The target is the crossover junction endodeoxyribonuclease RusA.

Target sequence: MTYQVSLPWPATALSPNARAHWAEKARATKKARFDARIACIDAGITKLPWERMHVDIVFCAPDWRPYDSDNALARAKSSLDGVADATGIDDRHWTYAISRGEPVEGGQILVTLSEGAA

Starting minibinder sequence: SGITVLELLAAMQAALRRLIRETRDEELRAIYEAILELLDYGVSIEDVKELFRVLLDRVGAVYRERGYSEEDVRREFDRIRRILREEIRRAARQ

In silico complex, binder last:
């Protein structure tokens, strides 16, 4: 069984290179986590009975500007925390696959969830 | 008259708790519980409105997957809206 969800592209304040004030980062962190939980519910994802989870992550940036995959993952940390909240599966039980997708208007993080191997 | 964000939050929480108690459907209960977990003191009116839209969309999706008619879906939406209105009135009296 697999599940797929499109997460909103994380706010610029969450970029590792951003120079945002700490209060702005804190608000963006909370919002990214909340929005990801909403997106999961909207996609039909709730608590899963899995002990381990494989998380396939495709970064579809809002434009063709170059970006580093490590920076994209760091930017998405709060959003992925929201996925952990929604599924009830702590990220220490995850395995990852990370790739770049075609840009889309507004950007997205396309996340595919599957039960991980014991 | 106007409703405060705290009254709307309390009404939404109470409506969800009632839906959880009344349903025998595990998939619907999981939806109600997931939304209830998101509702806390930090949510805005806009967040509550969005969560209500998500609630109806997911309930509708479950009903349609099971072959219920659009009339049945509309009836359930109306029931959920009625429950929320009752809880709003109850919250406003406090």
């Amino acid at each position: 069984m697999t599940y797929q969800v499109s997460l909103p592209w994380p706010a610029t304040a969450l970029s590792p290179n951003a120079r945002a004030h700490w209060a702005e980062k804190a608000r963006a962190t909370k919002k990214a986590r909340f929005d990801a939980r909403i997106a999961c519910i909207d996609a039909g994802i709730t608590k899963l009975p899995w002990e381990r989870m494989h998380v396939d992550i495709v970064f579809c940036a809002p434009d063709w500007r170059p970006y580093d995959s490590d920076n994209a993952l760091a930017r998405a940390k709060s959003s992925l925390d929201g996925v952990a909240d929604a599924t009830g599966i702590d990220d220490r039980h995850w395995t990852y696959a990370i790739s770049r997708g075609e840009p889309v208007e507004g950007g997205q993080i396309l996340v595919t969830l599957s039960e991980g191997a014991a | 008259s106007g409703i405060t964000v705290l009254e709307l939050l309390a009404a939404m929480q109470a409506a969800l708790r009632r839906l959880i108690r009344e349903t025998r459907d595990e998939e619907l209960r999981a939806i109600y519980e997931a939304i209830l977990e998101l509702l806390d003191y930090g949510v805005s009116i806009e967040d509550v409105k969005e969560l209500f839209r998500v609630l109806l969309d997911r309930v509708g999706a479950v009903y349609r997957e099971r072959g219920y008619s659009e009339e049945d879906v509309r009836r359930e939406f109306d029931r959920i809206r009625r429950i929320l209105r009752e809880e709003i009135r109850r919250a406003a009296r406090q």

All structures and binding outcomes here are computational estimates, and none has been measured.

The first mutant changes binder Leu51 to Phe and Arg53 to Met, and in our computational screen it is predicted to weaken binding greatly. Both positions lie on helix 3, where Leu51 rests against target Ile38 and Arg53 has no consistent partner on the target. The mutant cannot be placed on RusA with confidence, so there are no new contacts to read. The larger ring may crowd the interface, though the pair leaves each mutation's share unclear. The starting design remains the template, the best design so far and the one the next mutant is built on.

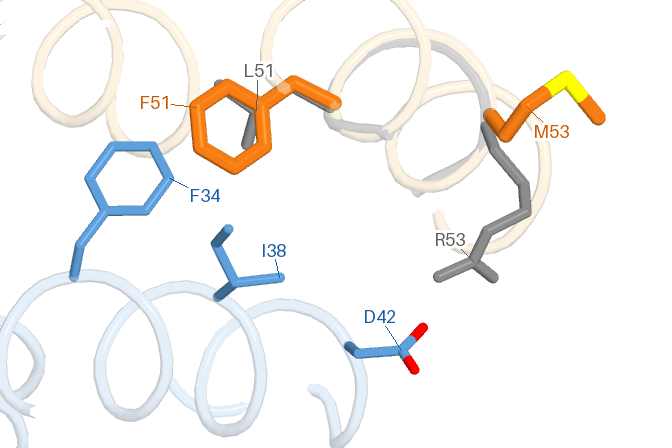
Leu51 to Phe and Arg53 to Met, laid onto the template's pose near target Phe34, Ile38 and Asp42, with old side chains in gray, new ones in orange and target residues in blue. Here and below, any dashes link polar atoms that lie close in one sampled model; the description keeps to bonds found in a majority of the models.

If the binder's Gly42 is mutated to Ala, the complex is expected to form far less readily. This glycine sits in the loop between helices 2 and 3 and only grazes target Lys30. With alanine, no reliable binding arrangement emerges. Glycine allows tight turns and close approaches, so in this template even an added methyl group may be hard to accommodate.

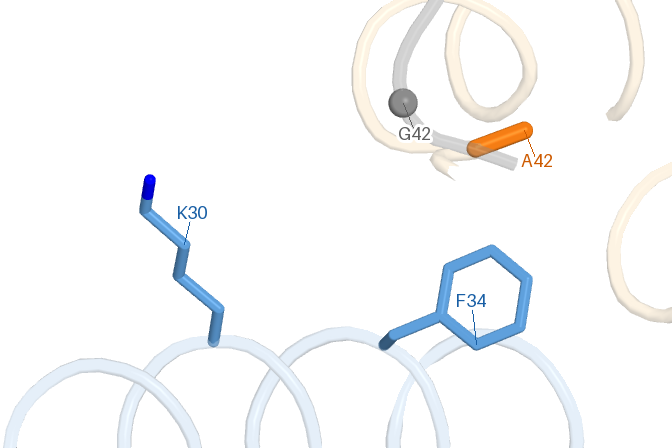
Gly42 to Ala, with target Lys30 and Phe34.

The predicted consequence of mutating binder Ala34 to Ser and Val54 to Phe is much weaker binding. Ala34 on helix 2 and Val54 on helix 3 both lean on target Ile41, and Val54 also meets target Asp42. The mutant has no convincing docked structure. A hydroxyl beside a greasy isoleucine and a bulky ring in place of a compact valine are both plausible causes.

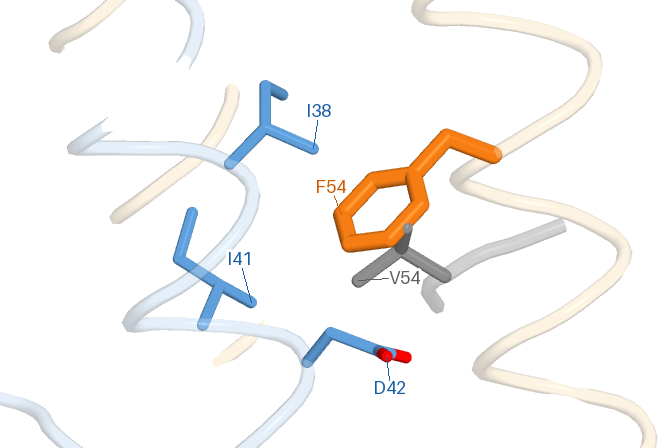
Val54 to Phe, with target Ile38, Ile41 and Asp42.

The Glu50 to Leu mutant is modelled as a weaker binder than the template. Glu50, on helix 3, lies against target Ile38, and leucine does the same. A hydrophobic side chain might seem the better neighbor for isoleucine, but it picks up no new partner, and the contacts do not explain the loss.

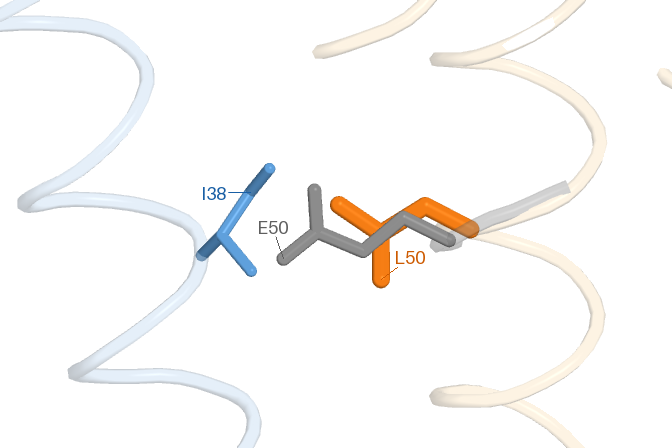
Glu50 to Leu, with target Ile38.

Once Glu37 to Arg is introduced into the binder's helix 2, the predicted interaction weakens sharply. The glutamate forms salt bridges with target Arg37 and Lys47, whereas the arginine mutant finds no dependable position on the target. Reversing the charge probably costs twice, removing an attraction and bringing a positive group toward positive neighbors.

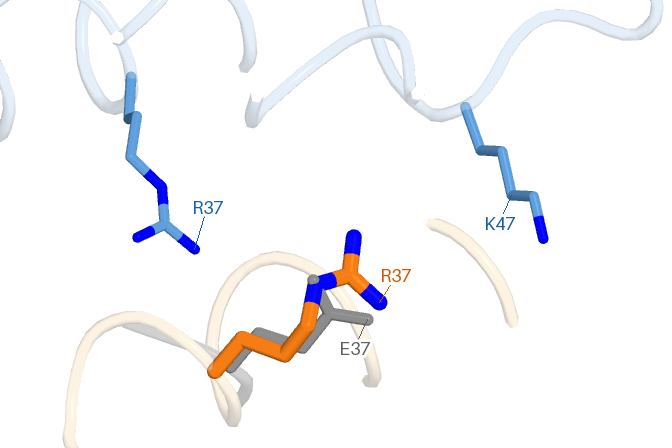
Binder Glu37 to Arg, with target Arg37 and Lys47.

In the screen, binder Glu37 to Ile is predicted to weaken binding greatly as well. Isoleucine is uncharged and cannot make the salt bridges to target Arg37 and Lys47, and again the complex is uncertain. Because a neutral replacement also fares badly, repulsion is unlikely to be the whole story, and the negative charge itself appears valuable. The template keeps Glu37.

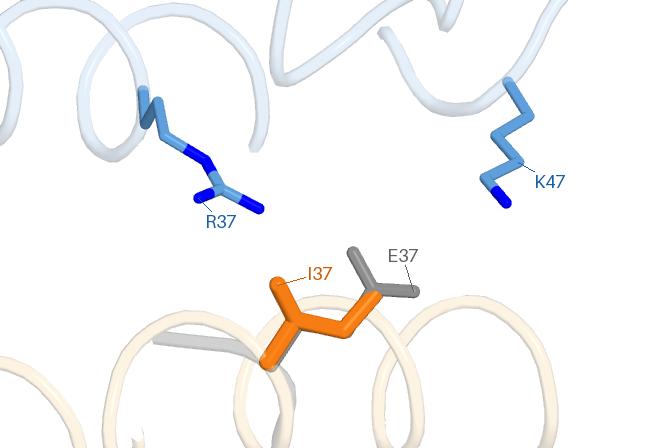
Binder Glu37 to Ile, with target Arg37 and Lys47.

If the binder takes on Ala30 to Lys and Leu38 to Ile, both in helix 2, its complex is predicted to form much less readily. Ala30 sits against target Thr46, which the lysine only brushes. Isoleucine retains the leucine's contacts with target Phe34 and Arg37, although it branches closer to the backbone and may fit differently. The looser contact at position 30 is the visible change, but either mutation could be responsible.

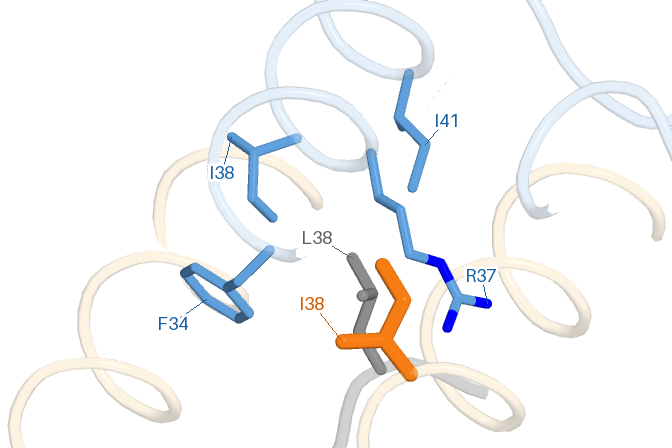
Binder Leu38 to Ile, with target Phe34, Arg37, Ile38 and Ile41.

The computed consequence of binder Asp57 to Arg is stronger binding. On helix 3, Asp57 holds a negative charge close to the negative charge of target Asp42. Arginine turns that pairing into a salt bridge, and binder Leu38 also gains a contact with target Ile38. Trading repulsion for attraction is the likely benefit, and this mutant becomes the template.

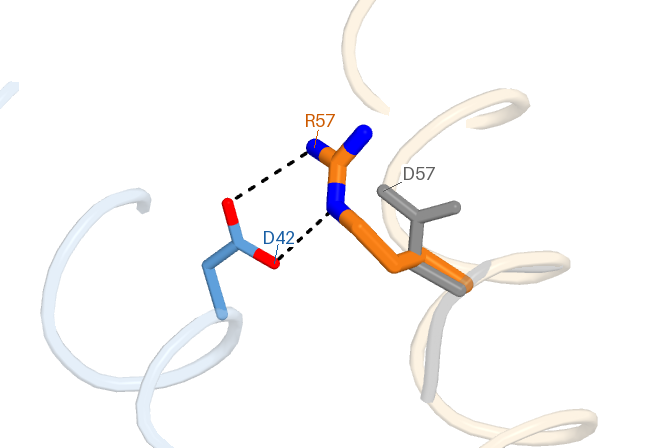
Asp57 to Arg, with target Asp42.

The Asp72 to Glu mutant is predicted to bind about as well as the template. Position 72 is on the binder's helix 4, and neither side chain makes lasting contact with RusA. Keeping the charge and adding a little length away from the interface would be expected to matter little. The template retains Asp72.

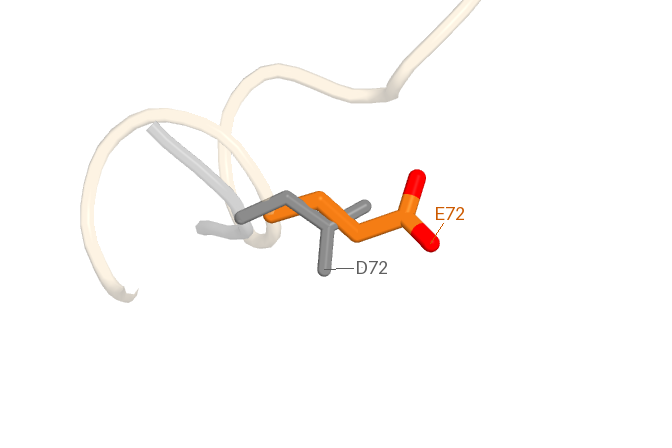
Asp72 to Glu, with no target residue near enough to be drawn.

Once Ile31 to Glu and Arg58 to Lys enter the binder, the modelled interaction becomes far weaker. Ile31 on helix 2 lightly touches target Thr46, while Arg58 on helix 3 lies across target Ile41, Asp42 and Gly44. The mutant yields no trustworthy complex. A charge at a formerly hydrophobic position could disturb the binder's own packing, and lysine lacks arginine's broad, flat tip, but these effects cannot be separated here.

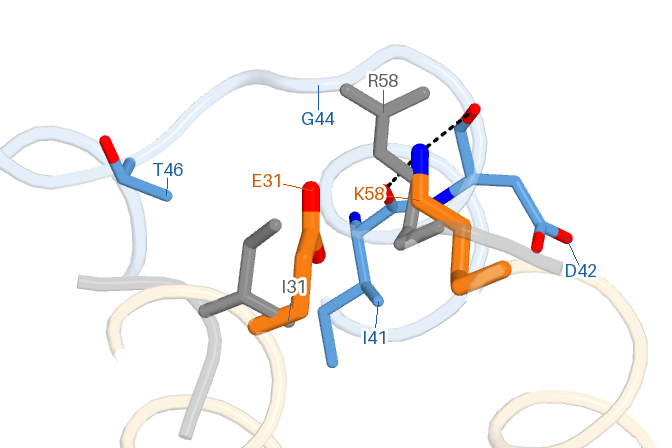
Arg58 to Lys and Ile31 to Glu, with target Ile41, Asp42, Gly44 and Thr46.

Our screen predicts that binder Arg57 to Asn weakens binding. The salt bridge with target Asp42 gives way to a glancing contact, and binder Ala30 loses its hold on target Thr46. Since asparagine is neutral, this suggests that arginine does more than remove the original repulsion: its reach and positive charge seem to contribute too. Arg57 stays.

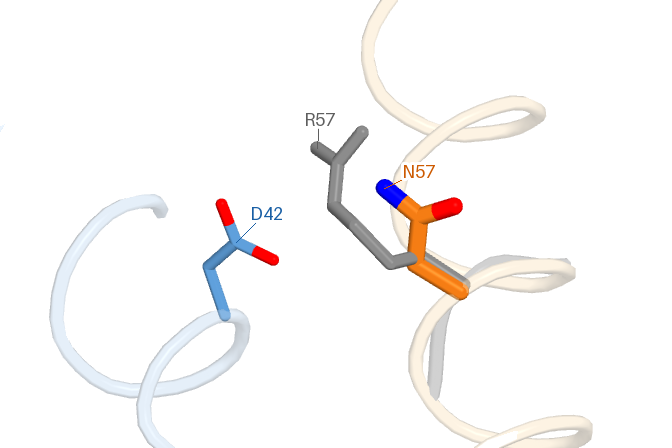
Arg57 to Asn, with target Asp42.

If the binder undergoes Leu51 to Phe alone, the complex is expected to form far less readily. The ring keeps leucine's contact with target Ile38 and reaches target Phe34 as well. Elsewhere, however, binder Ala30, Glu50 and Val54 come away from target Thr46, Ile38 and Ile41, respectively. Phenylalanine may act as a wedge, adding a local contact while spoiling the broader fit.

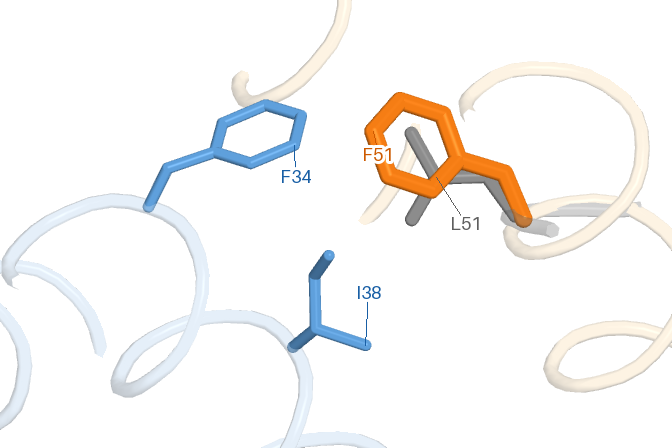
Leu51 to Phe, with target Phe34 and Ile38.

For binder Ala30 to Tyr, the predicted consequence is a large loss of binding. Tyrosine still meets target Thr46, extends to target Lys47 and forms a hydrogen bond to the backbone of target Ala86. Binder Arg58 also gains a hydrogen bond to the backbone of target Ile41. Against that, binder Glu37 loses its salt bridge to target Lys47, and binder Ile35 and Leu38 part from target Ile41 and Ile38. The new contacts apparently cannot repay what is lost at the center.

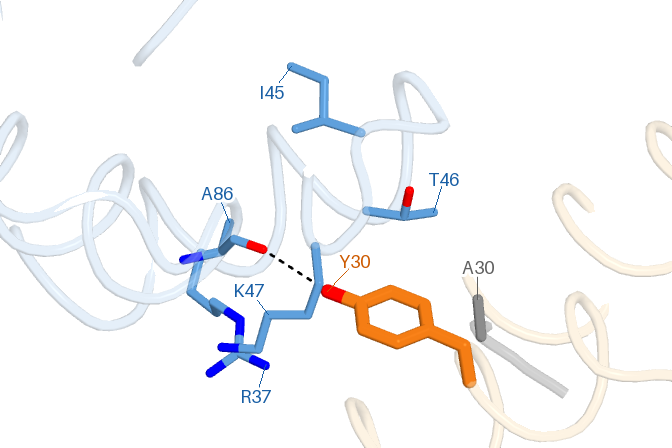
Ala30 to Tyr, with target Arg37, Ile45, Thr46, Lys47 and Ala86.

The Leu38 to Tyr mutant comes out of the calculations as a severely compromised binder. In the template, this helix 2 leucine nestles among target Phe34, Arg37 and Ile38. With tyrosine, the binder cannot be confidently positioned. The simplest reading is that a long, rigid ring needs more room than these neighbors leave.

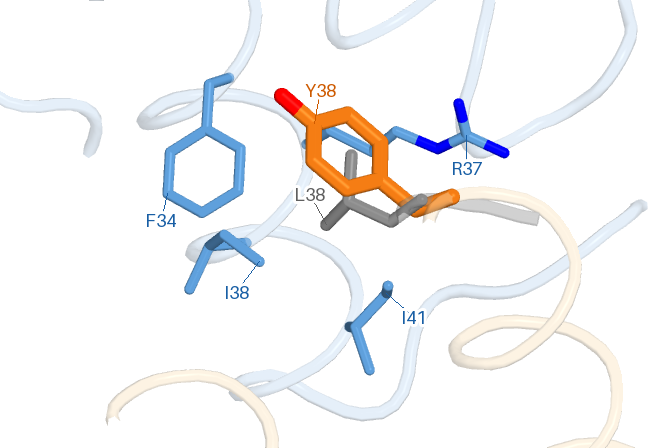
Binder Leu38 to Tyr, with target Phe34, Arg37, Ile38 and Ile41.

Once Val43 to Ile and Arg58 to Lys are made in the binder, the predicted interaction weakens greatly. In the loop, Val43 rests on target Phe34, but isoleucine finds no stable partner. Lys58 stays against target Ile41 and Asp42 and hydrogen bonds to the latter's backbone, while giving up target Gly44. Binder Leu51 gains target Phe34, yet binder Ile35 and Val54 lose target Ile41, and binder Leu38 loses target Ile38. The hydrophobic center seems to loosen, though neither mutation can be singled out.

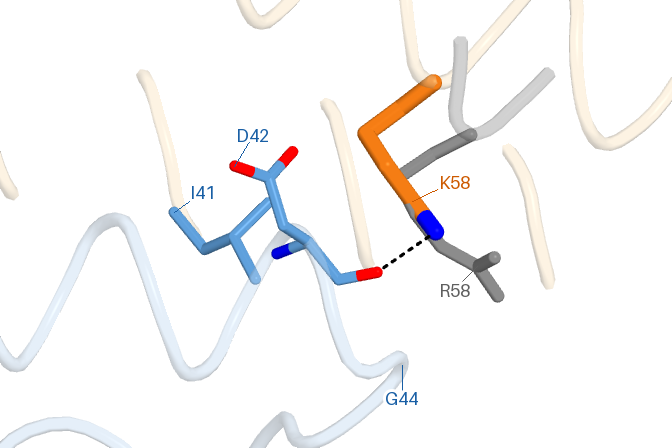
Arg58 to Lys, with target Ile41, Asp42 and Gly44.

In the screen, binder Leu38 to Ala is predicted to strengthen binding. Where leucine touches target Phe34, Arg37 and Ile38, alanine keeps only Arg37. The surroundings rearrange: binder Ala34 takes over target Thr46 from Ala30, binder Leu51 reaches target Phe34, and binder Ile35 and Glu50 let go of target Ile41 and Ile38. These contacts alone do not account for the gain. A smaller side chain may let the helices settle more comfortably, which would fit the poor result with tyrosine. Ala38 joins Arg57 in the template.

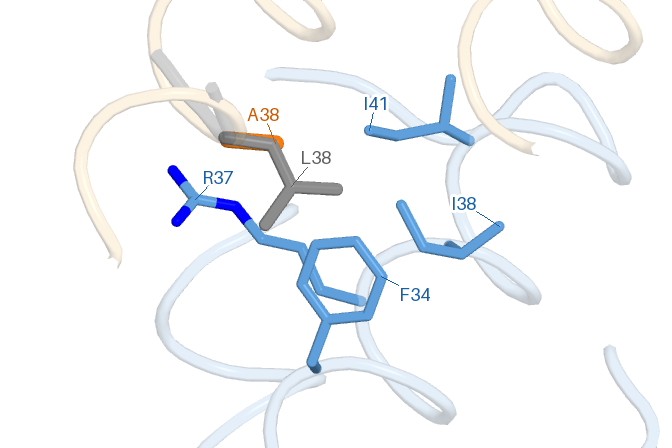
Binder Leu38 to Ala, with target Phe34, Arg37, Ile38 and Ile41.

The modelled consequence of binder Gly42 to Ala together with Leu51 to Ala is stronger binding. In the template, Gly42 makes a backbone hydrogen bond to target Lys30, while Ala42 instead sits against target Phe34. Ala51 only skims target Phe34 and Ile38, where leucine was in firm contact. Binder Ile35, Ala38 and Tyr41 now engage target Ile41, Ile38 and Lys30, respectively, as binder Ala34 and Arg58 release target Thr46 and Gly44.

Gly42 to Ala alone is strongly unfavorable in the starting design, so context seems to matter. Trimming positions 38 and 51 may make room for the loop's new methyl group, although the gain can only be assigned to the pair. Both mutations pass into the template.

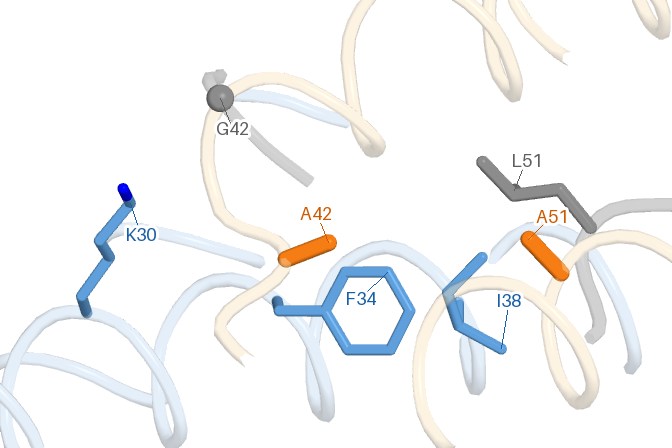
Leu51 to Ala and Gly42 to Ala, with target Lys30, Phe34 and Ile38.

The Glu50 to Phe mutant is computed to bind about as well as the template. Here binder Glu50 lies near the like charge of target Asp42, and phenylalanine replaces that with a contact on target Ile38. The exchange sounds favorable, and the contacts do not reveal why it brings no clear benefit. Glu50 is retained.

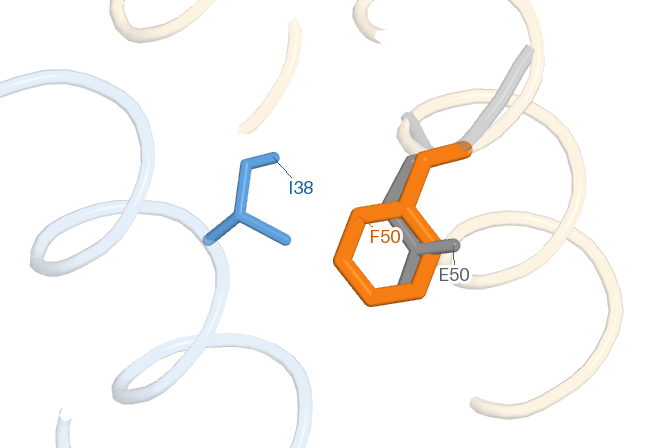
Glu50 to Phe, with target Ile38.

The best design overall carries Leu38 to Ala, Gly42 to Ala, Leu51 to Ala and Asp57 to Arg. It is predicted to bind far better than the starting design, and its interface is modelled with confidence.

Final sequence: SGITVLELLAAMQAALRRLIRETRDEELRAIYEAILEALDYAVSIEDVKEAFRVLLRRVGAVYRERGYSEEDVRREFDRIRRILREEIRRAARQ

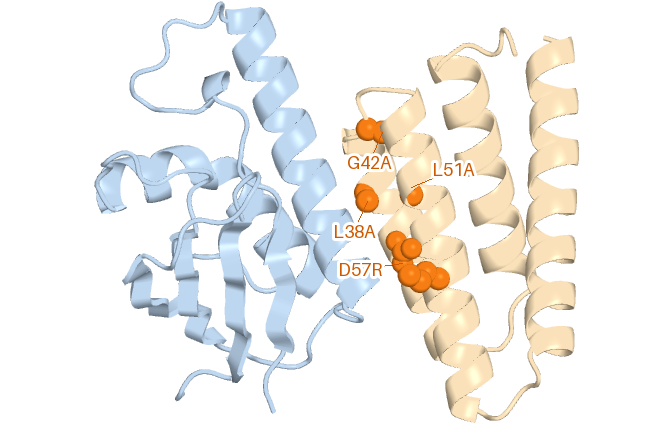
The whole final complex, with the target in pale blue, the binder in pale orange and the side chains that differ from the start as orange spheres.

Against RusA, the predictions favor a compact hydrophobic face over target Phe34, Ile38 and Ile41, flanked by complementary charges. The clearest preferences are a glutamate at binder position 37, pairing with target Arg37 and Lys47, and an arginine at binder position 57, pairing with target Asp42. Binder Ala34, Ile35, Val54 and Arg58 gather around target Ile41, with Arg58 also hydrogen bonding to its backbone. They look worth keeping, though none is mutated on its own.

Around the loop, binder Tyr41 lies across target Lys30, Arg33, Phe34 and Arg37, binder Val43 meets target Arg27, Lys30 and Lys31, and binder Asp47 forms a salt bridge with target Lys31. Nearby, the predictions favor small side chains: alanine at binder position 38 and, with that in place, alanines at 42 and 51 together.

They disfavor removing the binder's negative charge at 37, facing target Asp42 with an acid at 57, and putting aromatic rings at 30, 38 or 51. Making position 50 hydrophobic offers no predicted gain. On this surface, a side chain that adds contacts of its own can still cost the design, so each is best judged by how the whole binding face fits.